# Reshaping an antibody interface with an ANTAR domain-containing protein

The starting design is an antibody Fv that sits against helices and a connecting loop of its target, an ANTAR domain-containing protein from Mycobacteriales.

Target: MTRRDEQFRSALASRDIIGQAKGMIMERFDVDALHALQMLPAQSQNRNTPVAALAAELVETRRTPRKP

Starting design: VH: EVQLVESGGGLVQPGGSLRLSCAASGFTYSSYGMHWVRQAPGKGLEWVAYINDDGSRTDYADSVKGRFTISADTSKNTAYLQMNSLRAEDTAVYYCSRKDPNSLFPGLLHYWGQGTLVTVSS VL: DIQMTQSPSSLSASVGDRVTITCRASQAIFFGLAWYQQKPGKAPKLLIYAASNLQSGVPSRFSGSGSGTDFTLTISSLQPEDFATYYCQSLFKPGTFGQGTKVEIK

This is the structural model for those sequences.
């Protein structure tokens, strides 16, 4: 029960961050939602980086001020 | 098989106008999507203008904004760059370029023309 | 507006050398970077896209790495046909180019 609840919450958080990254990709690369959905998995595979981790990297630059 | 051919370059006085054309052939689909990239003699590449695949968006480098207009006629498979209020610093070889239809990156330049020279001089 | 700064502006190398060229973006562009090769009198040719993906038909001695702001193009063993000028490009809309790196024969 507790482990399954944590898995569900982690999956939901991953979907949320992927959705935010998709929006950033659409705006910054000037692509529609379909193309943005294709970019993250393609780059995840090419870079051997989980999709959620790649998405988090993209979103972090928008939310967190860059250090001087 | 796939070709982009620029035309319309030449000598023009400062303040003048010129229209460049980019004829595309060998592509299986008609598309608005096109870029113009210029290179001043002995200098690097400078992106100039972009029109996306369905023609709904255009964008320009700050250096040409308000003076240059990109357009396309998909029935002729041809893109255009209308250049007004030309300045000496606009002197360059102008390339048109297009992404591969299967590319996910609209800014990625797979196909290039041979370039057409524009010289802005008194 | 994204500035792309390449280093070095030029370099001299011999056939067989390992050559590295760097590109720095003024803001994070993640994997949104391409590399092009240009020979005198010719249009540029795409080598690498999305920082590290080798374009079809490009020899495997070319590789790209980096993400965020700092990127590298590597030629593992320089060949005679590799003497050219190399440009990086941001793939953010619309893309800007670095000033170029000329690779010359020593």
């Amino acid at each position: 029960m507790t482990r399954r609840d944590e898995q569900f919450r982690s999956a939901l958080a991953s979907r949320d961050i992927i959705g935010q990254a998709k929006g950033m990709i659409m705006e910054r690369f000037d692509v529609d939602a379909l193309h943005a959905l294709q970019m993250l998995p393609a780059q995840s595979q090419n870079r051997n980086t989980p999709v959620a981790a790649l998405a988090a990297e993209l979103v972090e630059t928008r939310r967190t001020p860059r250090k001087p | 098989e796939v070709q982009l051919v620029e035309s319309g370059g030449g000598l023009v006085q400062p303040g003048g106008s010129l229209r460049l054309s980019c004829a595309a052939s060998g592509f299986t689909y008609s598309s608005y999507g096109m870029h113009w990239v210029r290179q001043a003699p002995g200098k690097g590449l400078e992106w100039v203008a972009y029109i996306n695949d369905d023609g709904s968006r255009t964008d320009y480098a700050d250096s040409v904004k308000g003076r240059f207009t990109i357009s396309a006629d998909t029935s002729k498979n041809t893109a255009y760059l209308q250049m007004n209020s030309l300045r000496a610093e606009d002197t360059a070889v102008y390339y048109c370029s297009r992404k591969d239809p299967n590319s996910l990156f609209p800014g990625l330049l797979h196909y290039w023309g041979q370039g057409t020279l524009v010289t802005v001089s008194s | 507006d994204i500035q792309m700064t390449q280093s070095p502006s030029s370099l001299s190398a011999s056939v067989g050398d390992r050559v590295t060229i760097t590109c720095r973006a003024s803001q994070a562009i993640f994997f949104g970077l391409a590399w092009y090769q240009q020979k005198p009198g010719k249009a540029p040719k795409l080598l690498i896209y999305a920082a590290s993906n080798l374009q079809s038909g490009v020899p495997s001695r070319f590789s790209g790495s980096g993400s965020g702001t700092d990127f590298t193009l590597t030629i593992s063993s320089l060949q005679p046909e590799d003497f050219a000028t190399y440009y990086c490009q941001s793939l953010f809309k619309p893309g800007t180019f670095g000033q170029g790196t000329k690779v010359e024969i020593k």

All structures and binding outcomes here are computed, not measured. Antibody residues are marked HC (heavy chain) or LC (light chain) and numbered sequentially along each chain; unmarked residues are the target's.

HC Y50 and HC R57 make polar contacts with D30 in the target's loop. In CDR-H3, HC L104, HC F105 and HC P106 cover F29, V31, H35, Q38 and M39. LC F30 and LC F31 lie against the helix carrying L58, while CDR-L3 meets the stretch around R28 and F29. Each mutant is built on the baseline, the best design so far, and compared with it.

## HC Y32->P/LC F30->I

Is this a gain-of-affinity pair?

Prediction: Yes, affinity improves. In CDR-L1, LC I30 keeps the old ring's contacts with L58 and T61 and adds E57. Hydrogen bonds appear from the HC L104 backbone to H35 and from LC S67 to R47 and E57. HC position 32 has no steady contact either way, though it could contribute indirectly. Both replacements enter the baseline.

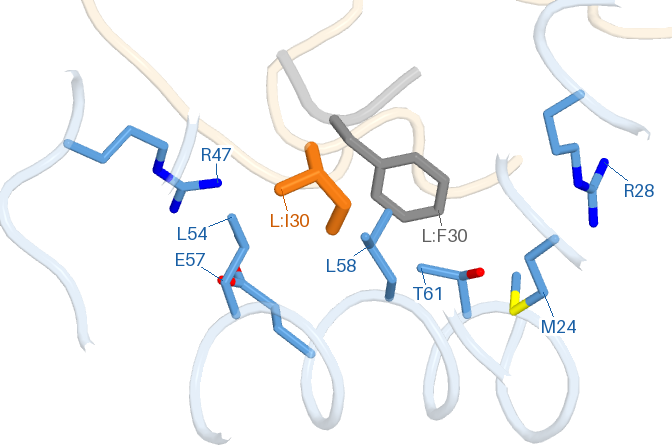
LC F30->I near E57, L58 and T61, with the old side chain gray, the new one orange and target residues blue. The close-ups each come from a single predicted structure, whose polar contacts are dashed; the text follows the consensus of the predictions, so the two can differ.

## HC L104->Y/LC F31->W

Judge this mutant: does binding drop?

Prediction: Yes, it drops. In the baseline, HC L104 rests on Q38 and M39, and LC F31 fits among F29, Q43, R47 and L54. Larger rings may crowd these sites, but no reliable pose emerges to show it. The baseline stays.

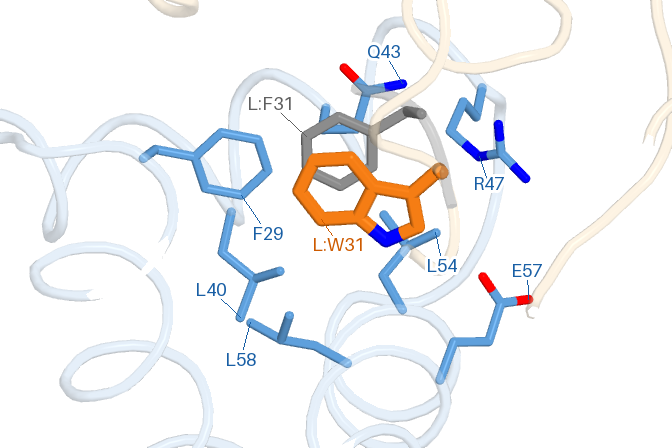
LC F31->W among target F29, Q43, R47 and L54.

## LC Q27->W/LC F31->K

Up, down or flat: how does binding respond?

Prediction: Far down. LC Q27 only grazes R28, P65 and R66, whereas LC F31 fills a partly hydrophobic site that probably suits a charged lysine poorly. The mutant cannot be placed with confidence, and neither replacement is kept.

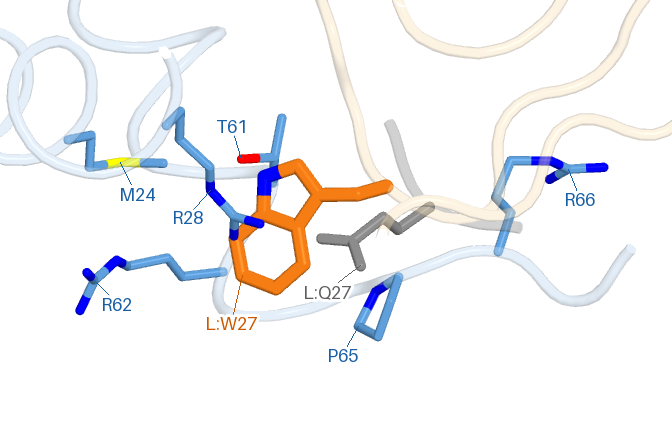
LC Q27->W, overlaid on the baseline pose, near target R28, P65 and R66.

## HC R57->L/LC G32->I

Do these replacements raise affinity?

Prediction: No, they greatly reduce it. Leucine cannot reproduce the salt bridge from HC R57 to D30, and isoleucine adds branched bulk where LC G32 brushes F29. With the pose uncertain, either could be responsible. Both are discarded.

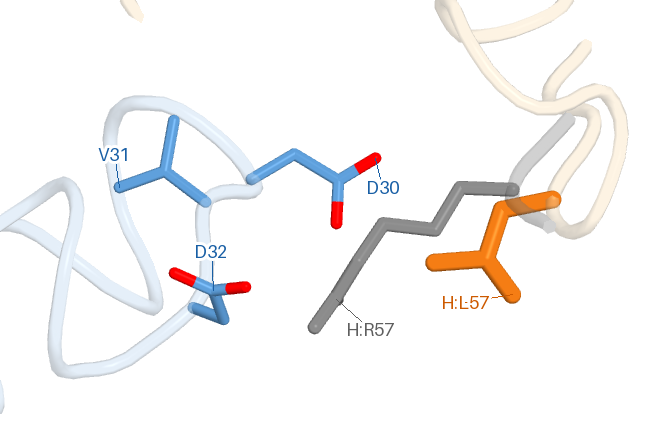
HC R57->L, overlaid on the baseline pose, beside target D30, V31 and D32.

## HC G107->F/LC G32->F

Does binding drop with this mutant?

Prediction: No, it climbs sharply. LC F32 lies against F29 and Q43, plausibly filling space that glycine left empty. HC F107 just reaches F29, where glycine had no steady contact. The pose shifts: HC F105 and LC F31 leave F29, and LC S67 loses its bond to R47. The pair joins the baseline.

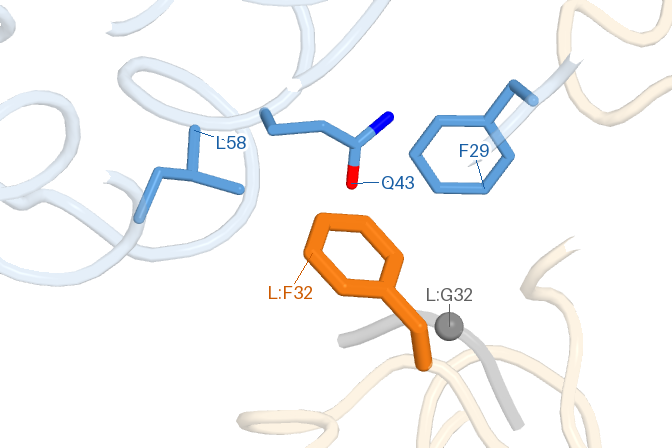
LC G32->F with target F29, Q43 and L58.

## HC Y50->L/HC F107->N

Does binding go up, go down or stay flat?

Prediction: Down, by a wide margin. Leucine lacks the hydroxyl with which HC Y50 bonds to D30, and asparagine removes the ring beside F29. These are plausible causes, although the new contacts are unresolved. The baseline stands.

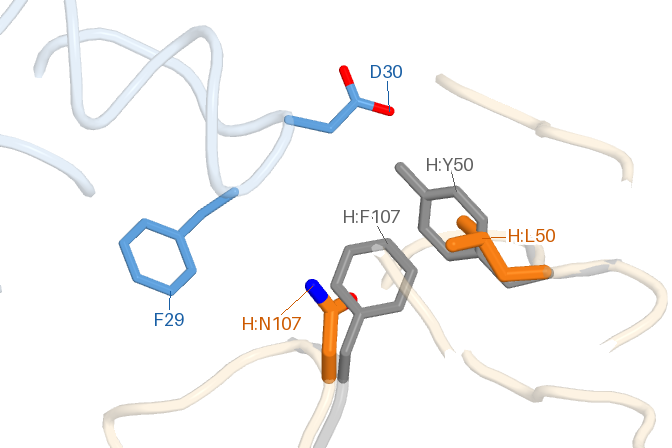
HC Y50->L/HC F107->N, overlaid on the baseline pose, near target F29 and D30.

## HC F107->W/LC Q27->W/LC K93->Q

Is this a gain-of-affinity mutant?

Prediction: No, affinity falls steeply. LC K93 pairs its backbone with that of R28 and forms a salt bridge with D30, which neutral glutamine cannot. The tryptophans add bulk at glancing contacts with F29 and R28. No dependable structure separates these effects, and nothing is kept.

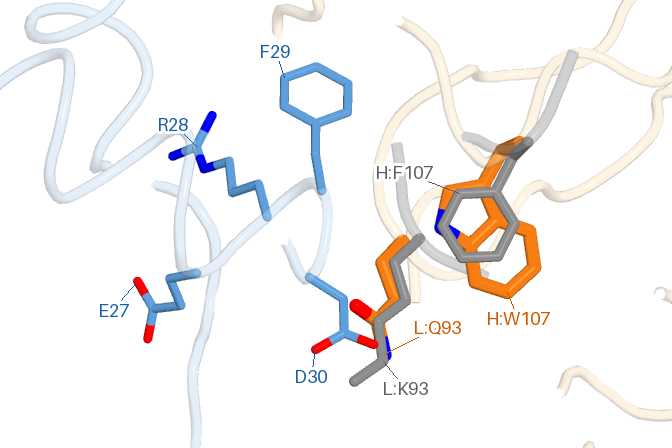
LC K93->Q/HC F107->W with target R28, F29 and D30.

## HC F107->A/LC S52->N/LC K93->R

Judge these replacements: does binding drop?

Prediction: Yes, it drops heavily. Alanine removes the HC ring near F29, arginine preserves the charge facing D30, and LC S52 only skims R47 to begin with. Without a trustworthy pose, the contacts leave so large a loss unexplained. The baseline remains.

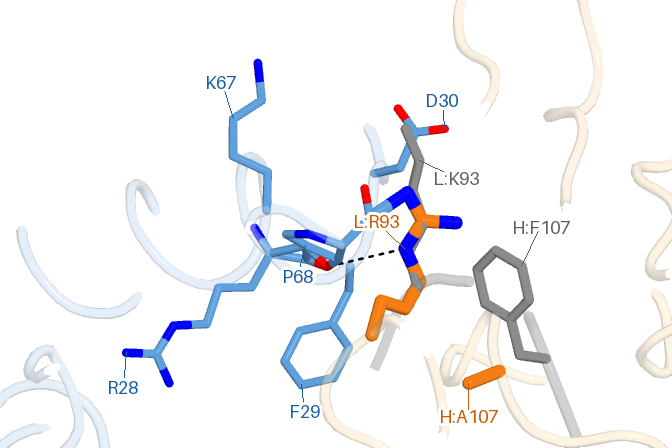
LC K93->R/HC F107->A with target R28, F29 and D30.

## HC L104->I/LC F31->I/LC F92->V

Up, down or flat: where does binding go?

Prediction: Sharply down. Baseline HC L104 covers Q38 and M39; LC F31 covers Q43, R47 and L54; and LC F92 covers R28 and F29. The replacements stay hydrophobic but branch near the backbone, suggesting that shape and reach matter. The mutant finds no convincing pose and is dropped.

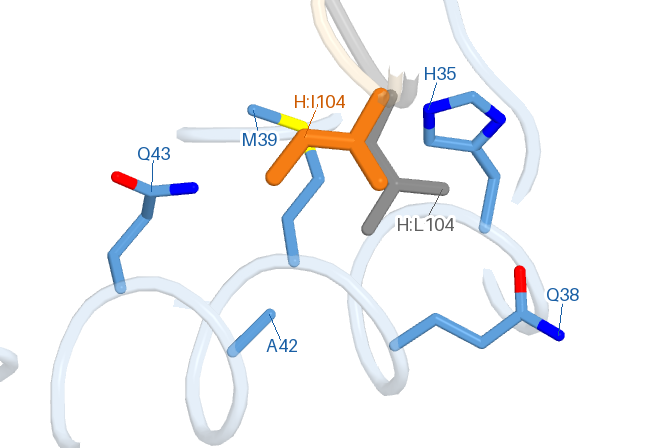
HC L104->I, overlaid on the baseline pose, near target H35, Q38 and M39.

## HC F105->Y/LC F31->M

Does this pair improve affinity?

Prediction: No, it reduces affinity. HC Y105 retains M39 and Q43 and adds a hydrogen bond to Q43. LC M31 keeps Q43 and R47 but loses L54, and that lost hydrophobic contact may outweigh the new bond. Neither is kept.

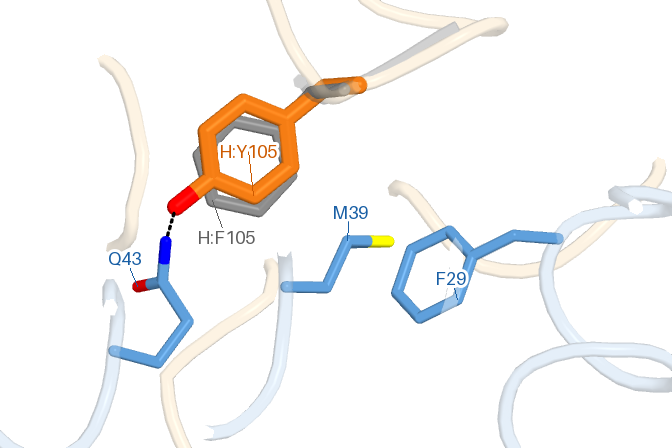
HC F105->Y with target F29, M39 and Q43.

## HC R57->K/LC S52->N

Does this mutant's binding drop?

Prediction: No, it holds about steady. HC K57 preserves the salt bridge to D30, suggesting that either positive residue can serve. LC N52 turns a faint contact with R47 into a hydrogen bond, and HC F107 settles onto F29, without a clear net benefit. The baseline is unchanged.

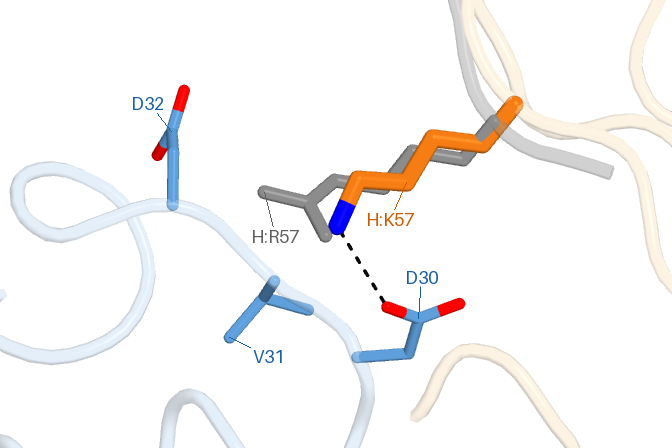
HC R57->K beside target D30, V31 and D32.

## HC P101->D/LC F32->G/LC K93->R

Up, down or flat: what happens to binding?

Prediction: Down. LC G32 loses Q43 and scarcely reaches F29, although HC F105 and LC F31 return to F29. LC R93 keeps lysine's contacts with R28 and D30, and HC position 101 has no steady contact either way. The missing ring is therefore the likeliest cause. The baseline stays.

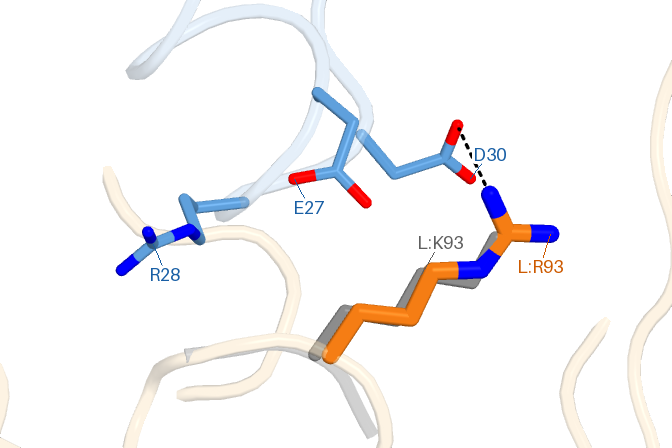
LC K93->R with target E27, R28 and D30.

## LC F32->G/LC S52->N

Are these gain-of-affinity replacements?

Prediction: No, affinity falls. The ring's packing on F29 and Q43 disappears again, and HC F105 and LC F31 again move onto F29. LC N52 makes no lasting contact, LC F31 loses R47, and HC Y50 packs less against D30. The repeated decline points to the value of LC F32, which the baseline retains.

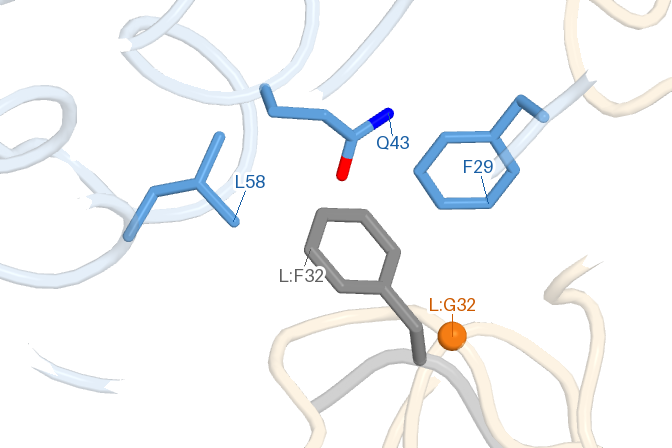
LC F32->G with target F29, Q43 and L58.

## HC Y50->I/HC L104->I

Judge this pair: does binding drop?

Prediction: Yes, severely. HC I50 cannot supply tyrosine's hydrogen bond to D30, and HC I104 may fit Q38 and M39 less well than leucine. The modelled arrangement is too uncertain to confirm either idea. Both are set aside.

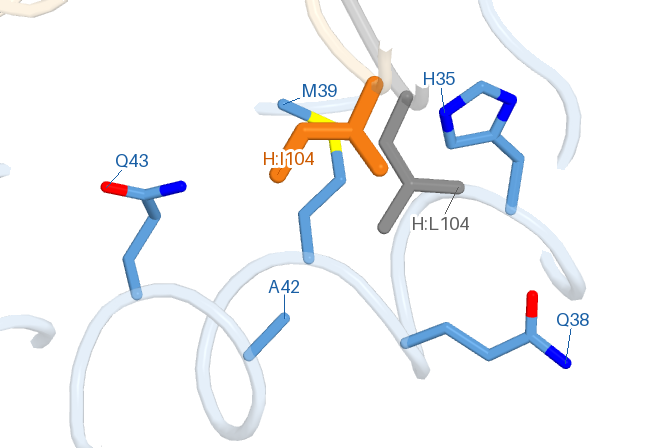
HC L104->I with target H35, Q38 and M39.

## HC L104->N/HC P106->I

Is binding up, down or flat?

Prediction: Far down. HC N104 offers a polar group to the patch around M39. Replacing HC P106, which rests on F29 and V31, may also loosen CDR-H3. No clear pose results, and the baseline holds.

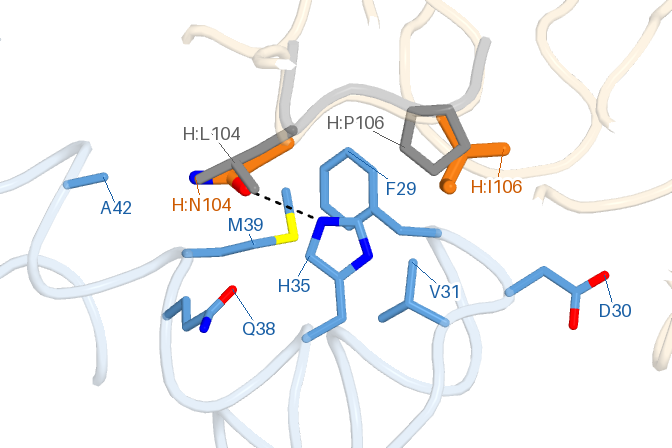
HC L104->N/HC P106->I with target F29, V31, Q38 and M39.

## HC L109->F/LC I30->H/LC F92->Y

Does this mutant gain affinity?

Prediction: Yes, affinity improves. LC H30 gives up E57 and T61 but stays on L58 and hydrogen-bonds to its backbone. LC Y92 keeps R28 and F29, while HC position 109 still has no steady contact. Elsewhere, HC F105 regains F29, LC Q27 bonds to R28 and LC F32 reaches L58, though HC Y50 loses packing on D30. The credit cannot be divided, and all three enter the baseline.

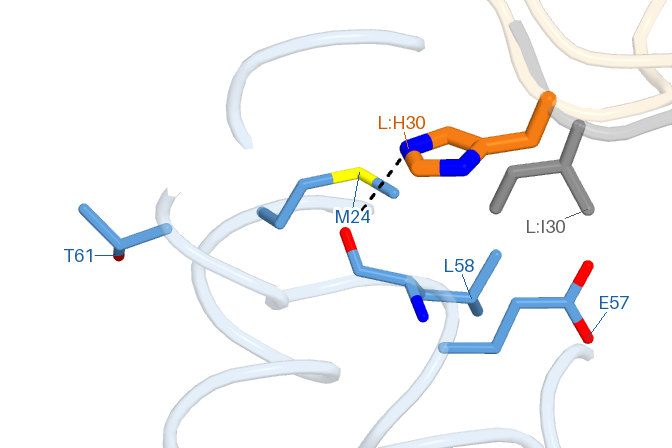
LC I30->H with target E57, L58 and T61.

## HC F105->P/HC F107->Y/LC F31->A

Does binding drop with these replacements?

Prediction: Yes, it drops steeply. HC P105 keeps M39 but loses F29 and Q43, and LC A31 keeps R47 but loses Q43 and L54. HC Y107 still only grazes F29. LC H30 loses its backbone bond, and LC F32 trades L58 for Q43. Removing the rings probably leaves too much surface uncovered. The mutant is discarded.

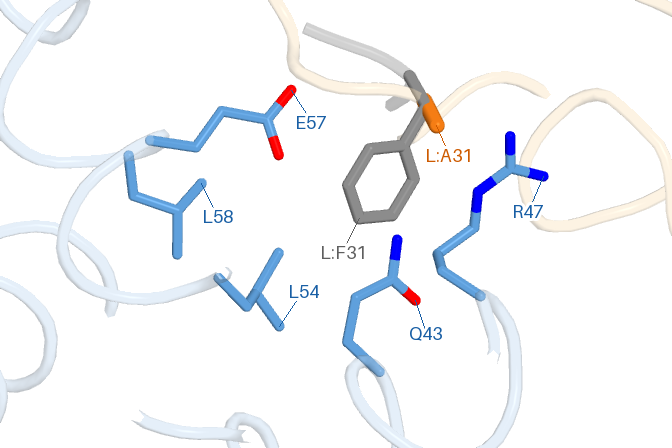
LC F31->A with target Q43, R47 and L54.

## HC R57->K/HC P106->L/LC K93->E

Up, down or flat: how is binding affected?

Prediction: Down, greatly. LC E93 replaces a salt-bridge partner of D30 with a like charge, and HC L106 removes the proline against F29 and V31. HC K57 was tolerated earlier, so the other two are likelier causes, though the pose is unresolved. None is kept.

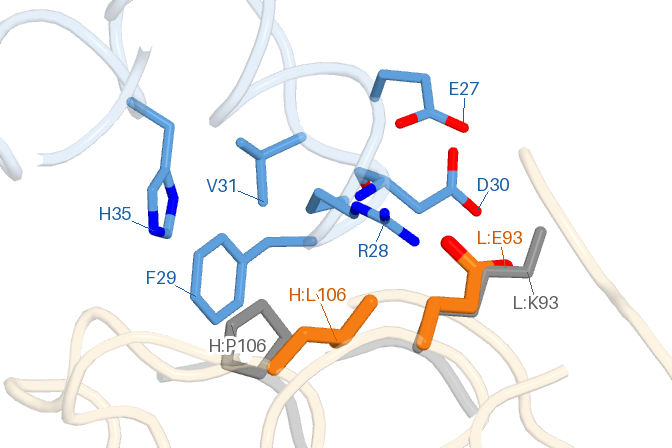
LC K93->E/HC P106->L, overlaid on the baseline pose, near target F29, D30 and V31.

## The resulting design

The best design carries HC Y32->P/HC G107->F/HC L109->F and LC F30->H/LC G32->F/LC F92->Y. It is predicted to bind far better than the start, with moderate confidence in the modelled interface.

Final design: VH: EVQLVESGGGLVQPGGSLRLSCAASGFTYSSPGMHWVRQAPGKGLEWVAYINDDGSRTDYADSVKGRFTISADTSKNTAYLQMNSLRAEDTAVYYCSRKDPNSLFPFLFHYWGQGTLVTVSS VL: DIQMTQSPSSLSASVGDRVTITCRASQAIHFFLAWYQQKPGKAPKLLIYAASNLQSGVPSRFSGSGSGTDFTLTISSLQPEDFATYYCQSLYKPGTFGQGTKVEIK

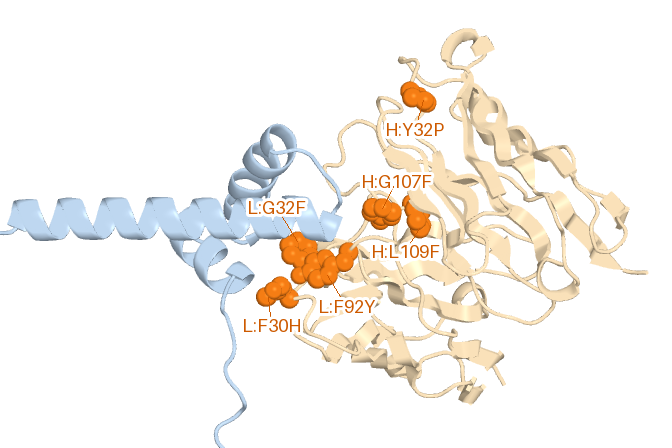
The final complex, with the target pale blue, the binder pale orange and side chains that differ from the start as orange spheres.

## What does this target want from a binder?

The predictions favor aromatic cover over F29 and the neighboring helices: phenylalanine at LC 31, LC 32 and HC 105, and tyrosine or phenylalanine at LC 92. Around D30, they favor a hydrogen bond from HC Y50 and positive side chains at HC 57 and LC 93. HC L104 suits Q38 and M39, HC P106 suits F29 and V31, and LC H30 can reach the L58 backbone. HC F107 makes little contact, yet every mutant replacing it fares far worse.

Because replacements come in groups, these preferences are inferences. The computed results argue against removing the partners of D30, placing negative charge beside it, replacing the LC F31 ring with something smaller or larger, and disturbing HC L104 or HC P106. An added hydrogen bond should not be expected to make up for lost packing.